# Substitutions in a minibinder against RecX

The target is the regulatory protein RecX from Cellvibrionales, possibly a single domain of it, and the binder is an 89-residue minibinder. All structures and effects here are computed, not measured, and come from comparing predicted interfaces.

Target sequence: MSNNHKDSVDLTPQIRRAAMDLLARREHSRRELATKLARRFCEEDTPEVLDGLERDGLLSDRRFCESYTRMRSEAGFGPLRLRAELRQRGVAEGVIAEVWDELPLDWWQALCRLNEKKYRGQECADRRDVARRARFFQQRGFPPDLIGDLLHV

Starting design: SKEKYKKIMEKIKEVLDKHSKEISKEDLKFLYRYFGVVIRNLLSQAEKEGLSPEEVVEKFEKQLEHLKDILSEEIIEELLEEVKKEIKQ

Co-folded model of the target and the binder:
């Protein structure tokens, strides 16, 4: 990194400013925010800023989890995919479990809505159509038991 | 509430615009975003945790401390006073 090697400037204000710009757009998980900040700043410089944002309530994995879950479930994504995406973004399994217990989530209803939106109530034409629909729902992250119940398999 | 958020942000904008000659255009845009996040979260926290107006003001004052590199102490004090008035209404 070609930089002024004699500069010992505290970068906390610049890192906090960059973080607040991102949080103004939407909620972020700590990991997601850290990853984005790493594009501009050394990873060793960001933890103290992120800790401060968490203490101040401005950064919250719990709020990110809630916001992300609402957005993605409304877009027709199922629990298996959502859990994987949240975990990849650094949200702890315990946080996911607590948030999902508090949200009015009905994955069967969500699957039924997606089916109606995608196929408009049309019956499967043959076994190949059943397989195609099952794969689509699986890609959306719905569990096999729910897909089987929906498609009668 | 949404209306209280809106009134507080209007007052913040008034103070910042009054001092706009002392603040770069880039910093002004950042400050609008900064205060948007801060006020939204403070009001949400106050509702969920039952914070008194005095507690909300104290937390807002702490967030102003992060801005001393961009804002003069005079502007910071004015922001605190105007927001304090709105919080206590």
């Amino acid at each position: 990194m070609s930089n002024n090697h004699k500069d010992s400037v505290d970068l906390t204000p610049q890192i906090r400013r960059a973080a607040m710009d991102l949080l103004a757009r939407r909620e972020h998980s700590r990991r997601e925010l850290a990853t984005k900040l790493a594009r501009r700043f050394c990873e060793e410089d960001t933890p103290e800023v992120l800790d401060g944002l968490e203490r101040d309530g401005l950064l919250s994995d719990r709020r990110f989890c809630e916001s992300y879950t609402r957005m993605r479930s409304e877009a027709g994504f199922g629990p298996l995919r959502l859990r994987a995406e949240l975990r990849q973004r650094g949200v702890a399994e315990g946080v996911i479990a607590e948030v999902w217990d508090e949200l009015p989530l009905d994955w069967w209803q969500a699957l039924c809505r997606l089916n109606e939106k995608k196929y408009r109530g049309q019956e499967c034409a043959d076994r190949r159509d059943v397989a195609r629909r099952a794969r689509f729902f699986q890609q959306r992250g719905f569990p096999p038991d729910l897909i089987g119940d929906l498609l009668h398999v | 509430s949404k209306e209280k958020y809106k009134k507080i942000m209007e007052k913040i904008k008034e103070v910042l615009d009054k001092h706009s000659k002392e603040i770069s255009k880039e910093d002004l845009k950042f400050l609008y975003r900064y205060f948007g996040v801060v006020i939204r979260n403070l009001l949400s926290q106050a509702e969920k945790e039952g914070l008194s107006p005095e507690e909300v003001v104290e937390k807002f004052e702490k967030q102003l401390e992060h801005l001393k590199d961009i804002l003069s102490e005079e502007i910071i004090e004015e922001l605190l006073e105007e927001v304090k008035k709105e919080i206590k209404q």

The binder's second helix lies along a target helix. Binder Asp27 and Arg33 form salt bridges with target Arg17 and Asp21, while Phe30, Tyr34 and Val37 gather around target Met20. Further along, binder Asn41 meets target Leu58 and hydrogen-bonds to Arg63. From the third helix, binder Gln63 hydrogen-bonds to target Arg16 and Asp56, and His66 rests against Arg16.

Each mutant is made from and compared with the reference, the best design so far.

## 1. R33I

R33I is predicted to weaken binding greatly. In the reference, binder Arg33 pairs with target Asp21 and lies against Ala24. The mutant cannot be placed reliably on the target, so its contacts are unknown, but a short, uncharged isoleucine has no way to keep that salt bridge.

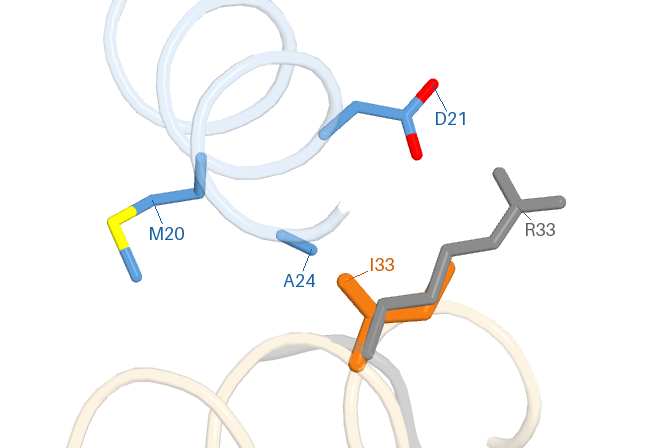
R33I near target Met20, Asp21 and Ala24, with the old side chain in gray, the new one in orange and target residues in blue. These views use one predicted model apiece and draw its polar contacts as dashes; some don't hold up in repeat predictions, and the text doesn't count them.

## 2. K62Y

With K62Y, the modelled interaction gets much weaker. Lys62, on the binder's third helix, has no consistent target contact at this stage, yet the tyrosine mutant has no dependable binding position. The contacts do not explain so large a loss.

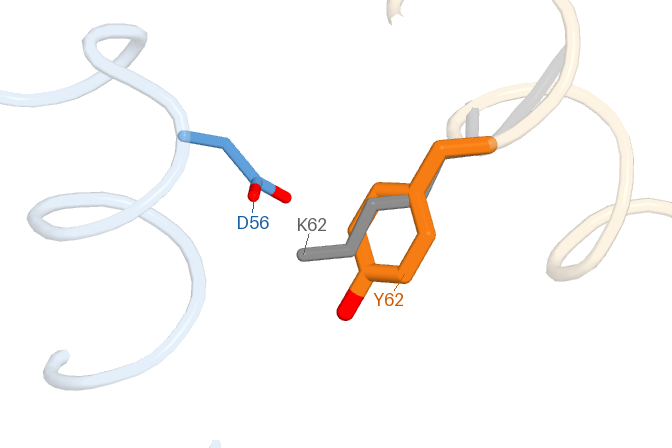
K62Y laid onto the earlier design's pose, with target Asp56.

## 3. F30Y

The F30Y mutant is a better predicted binder. Binder Phe30 lies against target Arg17, Met20 and Asp21, and the tyrosine stays against Arg17 and Asp21. A ring with a hydroxyl may suit these charged neighbours better, although no new hydrogen bond appears. F30Y is carried forward.

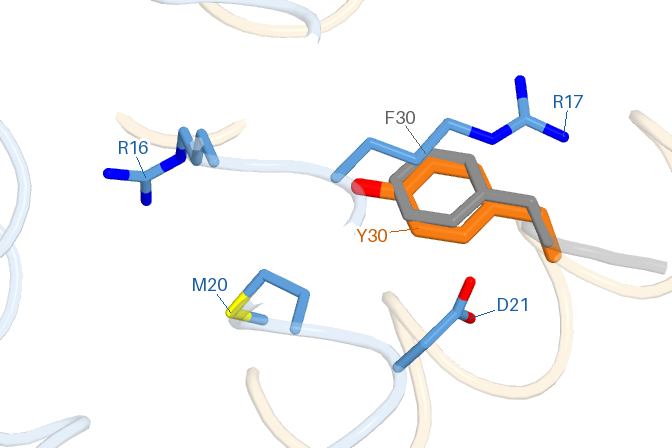
F30Y with target Arg16, Arg17, Met20 and Asp21.

## 4. R33E

R33E is predicted to be strongly deleterious. The glutamate touches target Met20, Asp21 and Ala24 and hydrogen-bonds to the Asp21 backbone, but the salt bridge gives way to neighbouring negative charges, which probably repel. Binder Gln63 also loses its bonds to target Arg16 and Asp56. New contacts from binder Tyr30, Val37 and Arg40 do not compensate.

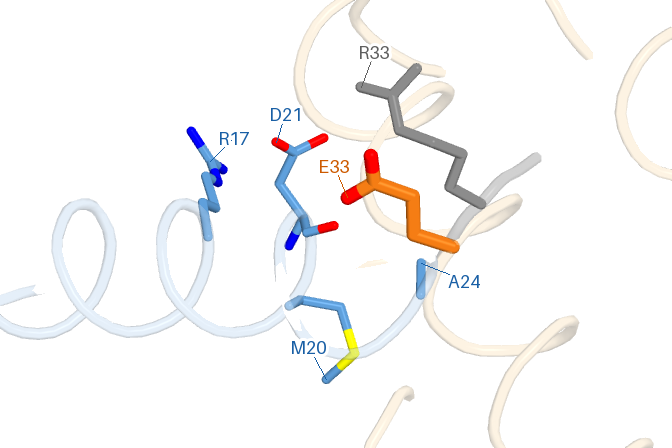
R33E with target Arg17, Met20, Asp21 and Ala24.

## 5. Y30F and Q63E

Together, Y30F and Q63E rank far worse, and no trustworthy pose emerges. Restoring Phe30 makes this the starting design plus Q63E, which points to the glutamate as a cause. Binder Gln63 hydrogen-bonds to both target Arg16 and Asp56. Its amide can donate and accept, whereas a carboxylate only accepts and would put negative charge beside Asp56.

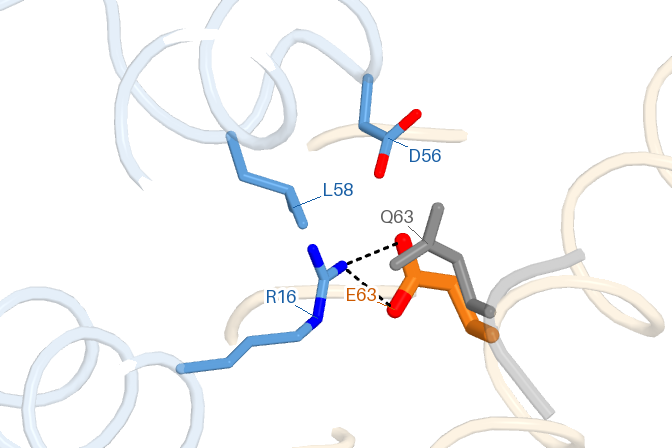
Q63E with target Arg16, Asp56 and Leu58.

## 6. E26I

E26I gives a much poorer predicted binder. Glu26, on the binder's second helix, only grazes target Arg17, yet with isoleucine there the placement of the binder becomes uncertain. So faint a contact does not account for the result.

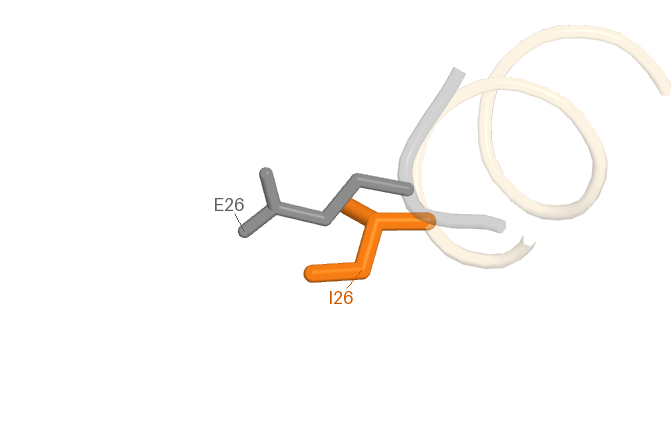
E26I laid onto the earlier design's pose, with no target residue close enough to be drawn.

## 7. V38M

The modelled interaction gets far weaker with V38M. Binder Val38 sits against target Leu58, which the longer methionine hardly reaches. The salt bridge from binder Asp27 to target Arg17 and the hydrogen bond from binder Asn41 to target Arg63 both disappear. These lie on either side of the substitution, suggesting that methionine changes how the helix sits.

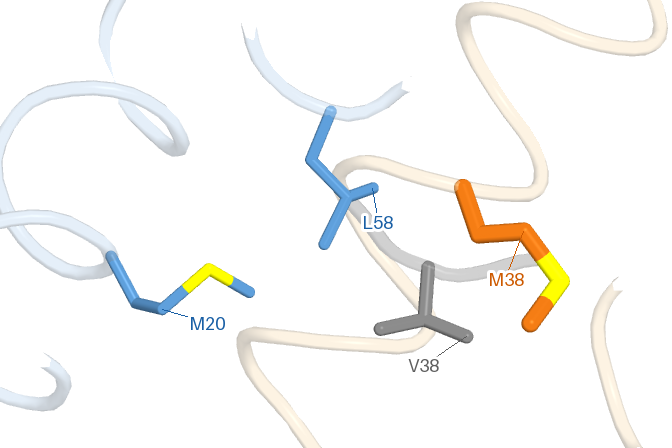
V38M with target Met20 and Leu58.

## 8. Y30E and V38A

Combining Y30E with V38A is predicted to weaken binding sharply, and the mutant has no reliable pose. Glutamate removes the ring lying against target Arg17 and Asp21 and may bring like charge near Asp21. Alanine offers less surface to target Leu58. Either or both could be responsible.

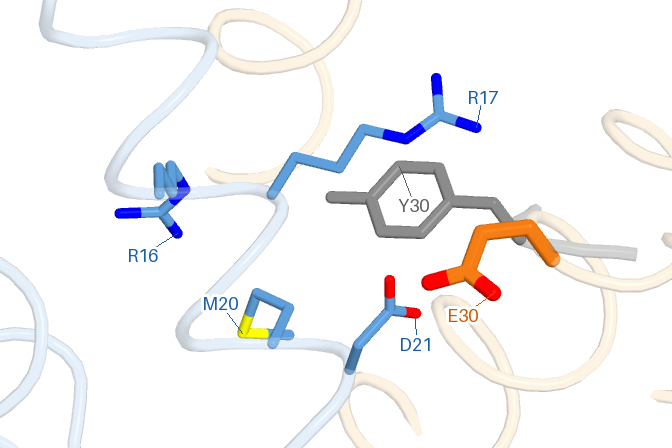
Y30E laid onto the earlier design's pose, with target Arg16, Arg17, Met20 and Asp21.

## 9. V37M

V37M is predicted to be neutral. Methionine keeps the valine's contacts with target Met20 and Ala24 and extends to Leu23, while binder Asn41 loses its hydrogen bond to target Arg63. This hydrophobic patch seems to have room for a longer side chain without rewarding it. The reference keeps Val37.

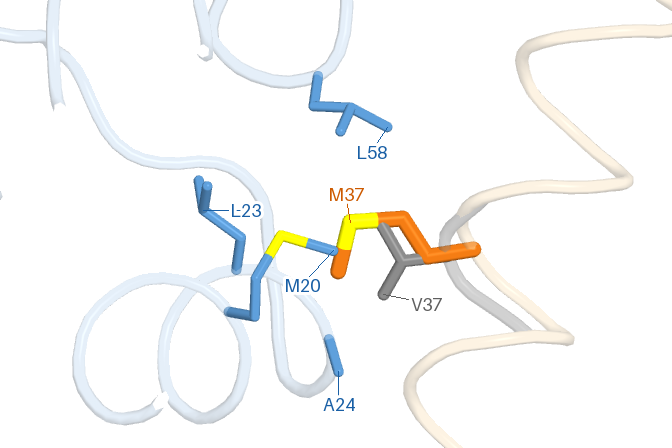
V37M with target Met20, Leu23, Ala24 and Leu58.

## 10. H66F

H66F is predicted to strengthen binding. Like the histidine, binder Phe66 lies against target Arg16, and its larger aromatic face may suit the arginine's flat, charged end better. Binder Tyr34 gains a hydrogen bond to the same arginine, while binder Gln63 sits less closely against target Asp56. H66F joins F30Y in the reference.

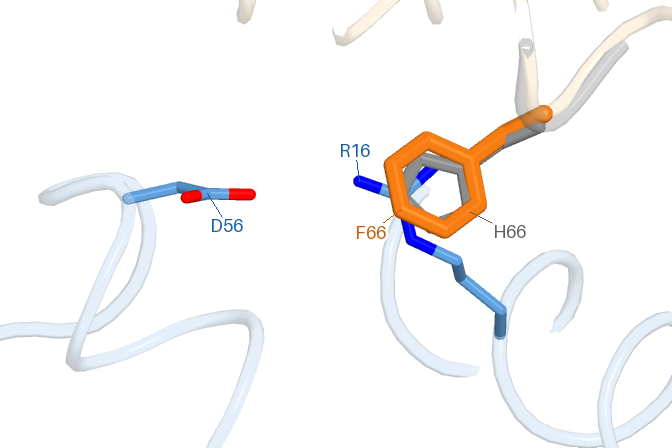
H66F with target Arg16 and Asp56.

## 11. F66Q

F66Q ranks much worse. The glutamine leaves target Arg16 for Asp56. Binder Tyr34 loses its bond to Arg16 and its contact with Met20, meeting Leu58 instead, and binder Tyr30 trades contact with Asp21 for a bond to Arg16. The rearrangement suggests that a ring at position 66 helps hold its neighbours in place.

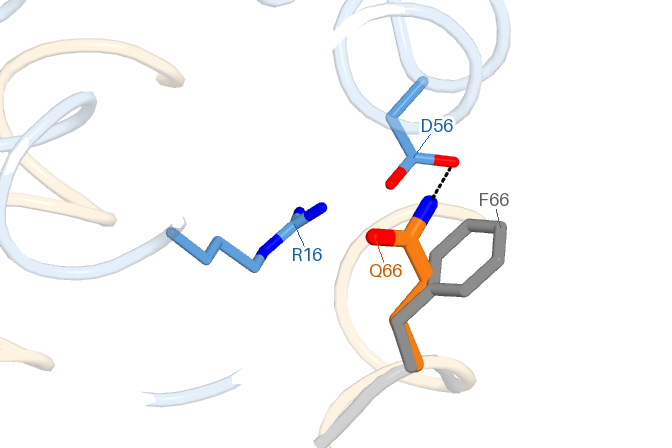
F66Q with target Arg16 and Asp56, the old binder laid onto the new pose.

## 12. N41V and H62 from Lys (K62H)

With N41V and K62H, the modelled interaction gets stronger. Binder Val41 gives up the asparagine's hydrogen bond to target Arg63 but fits against loop residues Gly57 and Leu58, a plausible site for a small hydrophobic group. Binder Lys62, which by now forms a salt bridge with target Asp56, becomes a histidine that hydrogen-bonds to it. Binder Gln45 also gains a bond to the Asp56 backbone. Neither substitution can be credited alone, and both are carried forward.

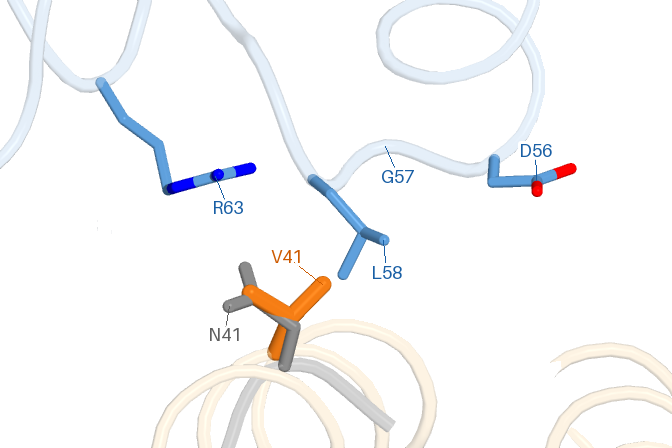
N41V with target Asp56, Gly57, Leu58 and Arg63.

## 13. E26R

E26R leaves predicted binding about the same. Binder Arg26 puts positive charge near target Arg17, which the glutamate only brushed. Tolerance of this reversal argues against lost negative charge as the reason for the E26I result, although the reference has changed since. Glu26 stays.

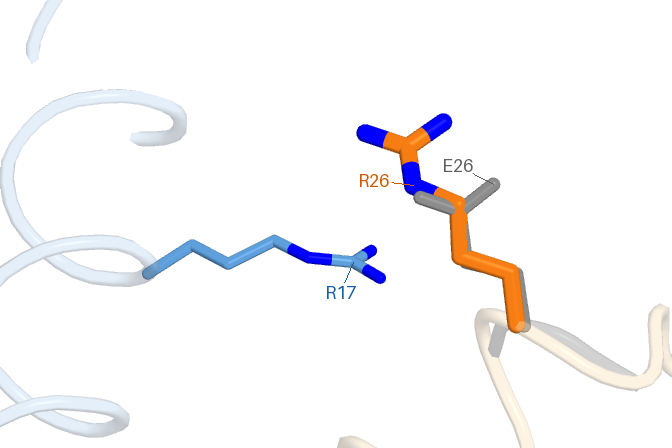
E26R with target Arg17.

## 14. F66I

The F66I mutant is a far poorer predicted binder. Like glutamine, isoleucine touches target Asp56 instead of Arg16, and binder Tyr34 again loses its bond to Arg16. Binder Tyr30 leaves target Asp21 and Val41 leaves Leu58, and new contacts with Asp21 and Leu23 do not make up for this. Hydrophobicity alone seems insufficient at position 66, where both rings stay against the arginine.

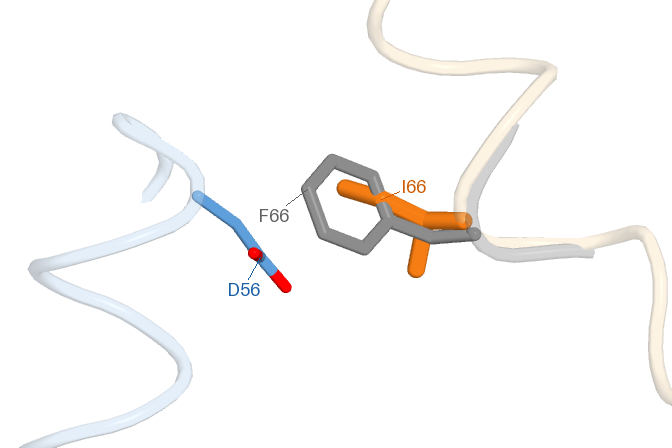
F66I with target Asp56, the old binder laid onto the new pose.

## 15. Y34R

Y34R is predicted to be deleterious. The arginine keeps contact with target Met20 and lies against Arg16, but replaces the tyrosine's hydrogen bond with a close approach of positive charges. Binder Gln63 loses its bond to Arg16 too. Repulsion in this well-surrounded part of the interface is a likely cause.

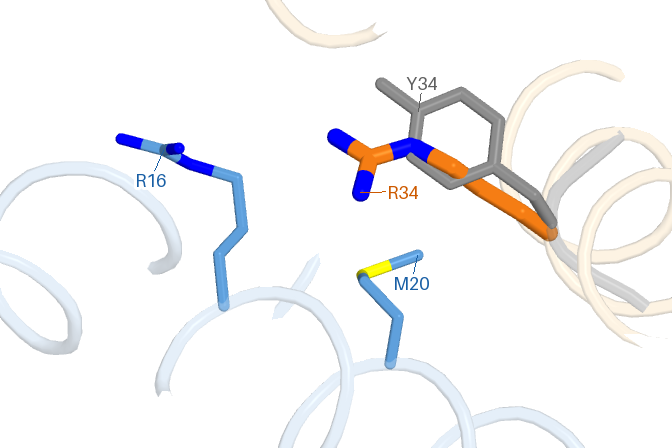
Y34R with target Arg16 and Met20.

## 16. R33V

R33V ranks worse. Valine still touches target Ala24 but cannot pair with Asp21, and a new hydrogen bond from the backbone of binder Glu26 to target Arg17 does not offset that. The drop is smaller than with isoleucine or glutamate in earlier references, but each replacement points to the value of the salt bridge.

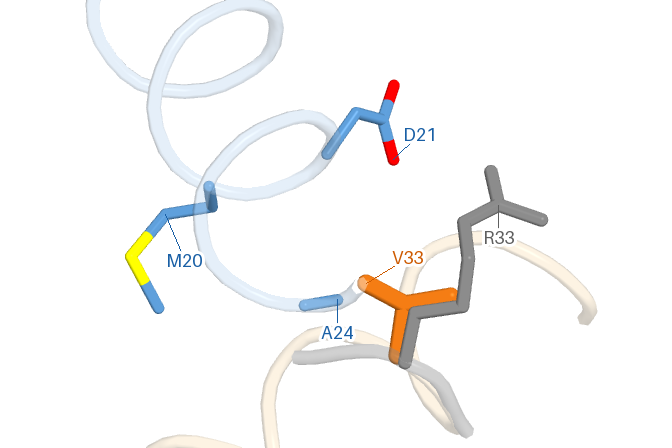
R33V with target Met20, Asp21 and Ala24.

## 17. V37L and H62K

The pair V37L and H62K is predicted to be neutral. Binder Leu37 adds target Leu23 and Leu58 to its contacts with Met20 and Ala24, while binder Arg33 loses touch with Ala24. Lys62 restores the salt bridge to target Asp56 in place of the histidine's hydrogen bond. Both may be harmless, or their effects may cancel. Neither is kept.

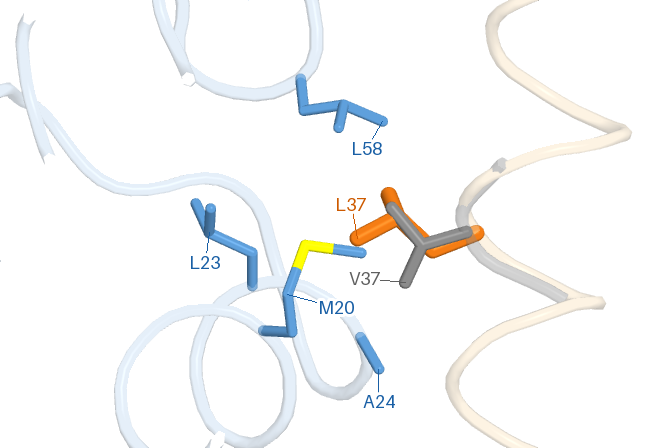
V37L with target Met20, Leu23, Ala24 and Leu58.

## 18. D27N

The modelled interaction is essentially unchanged by D27N. The salt bridge from binder Asp27 to target Arg17 becomes a hydrogen bond from the asparagine, so a neutral polar partner appears to be enough here. Asp27 is retained.

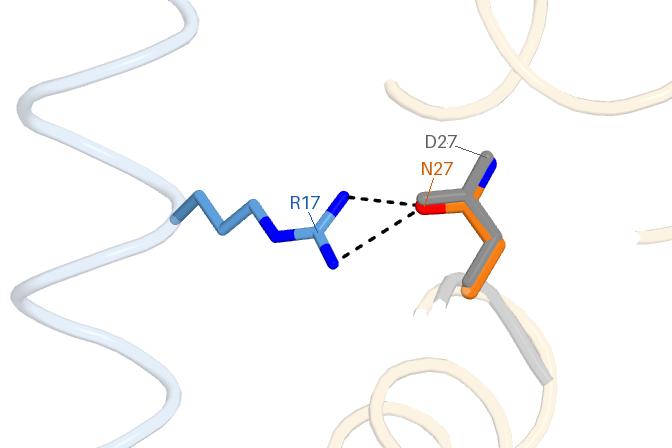
D27N with target Arg17.

## The final design and what the target favors

The best design is mutant 12, carrying F30Y, N41V, K62H and H66F. It is a far better predicted binder than the start, and its interface is modelled with confidence.

Final sequence: SKEKYKKIMEKIKEVLDKHSKEISKEDLKYLYRYFGVVIRVLLSQAEKEGLSPEEVVEKFEHQLEFLKDILSEEIIEELLEEVKKEIKQ

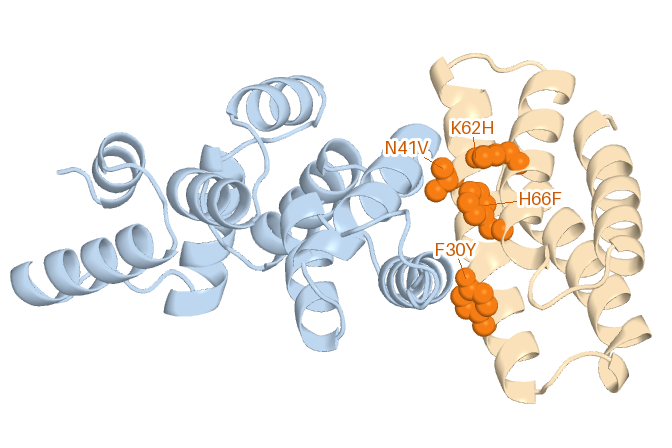
The whole final complex, with the target in pale blue, the binder in pale orange and the side chains that differ from the start as orange spheres.

On the target's helix, the predictions favor a binder that surrounds Arg16 with an aromatic ring at position 66, preferably phenylalanine, and hydrogen bonds from Tyr34 and Gln63. Target Asp21 is best served by a salt bridge from binder Arg33. Tyrosine is preferred at binder position 30, against target Arg17, Met20 and Asp21, while position 27 can meet Arg17 with aspartate or asparagine.

The hydrophobic patch around target Met20 and Ala24 accepts valine or methionine at binder position 37, and leucine alongside H62K, with no predicted gain from extra size. Around target Asp56, Gly57 and Leu58, the predictions favor valine at binder positions 38 and 41 and polar partners for Asp56, with Val41 and His62 supported only as a pair.

They disfavor negative charge at binder positions 33 and 63, arginine at 34, aliphatic replacements for Arg33, loss of the ring at 66 and methionine at 38. Isoleucine at 26 and tyrosine at 62 are also predicted to be costly, for reasons the contacts leave open.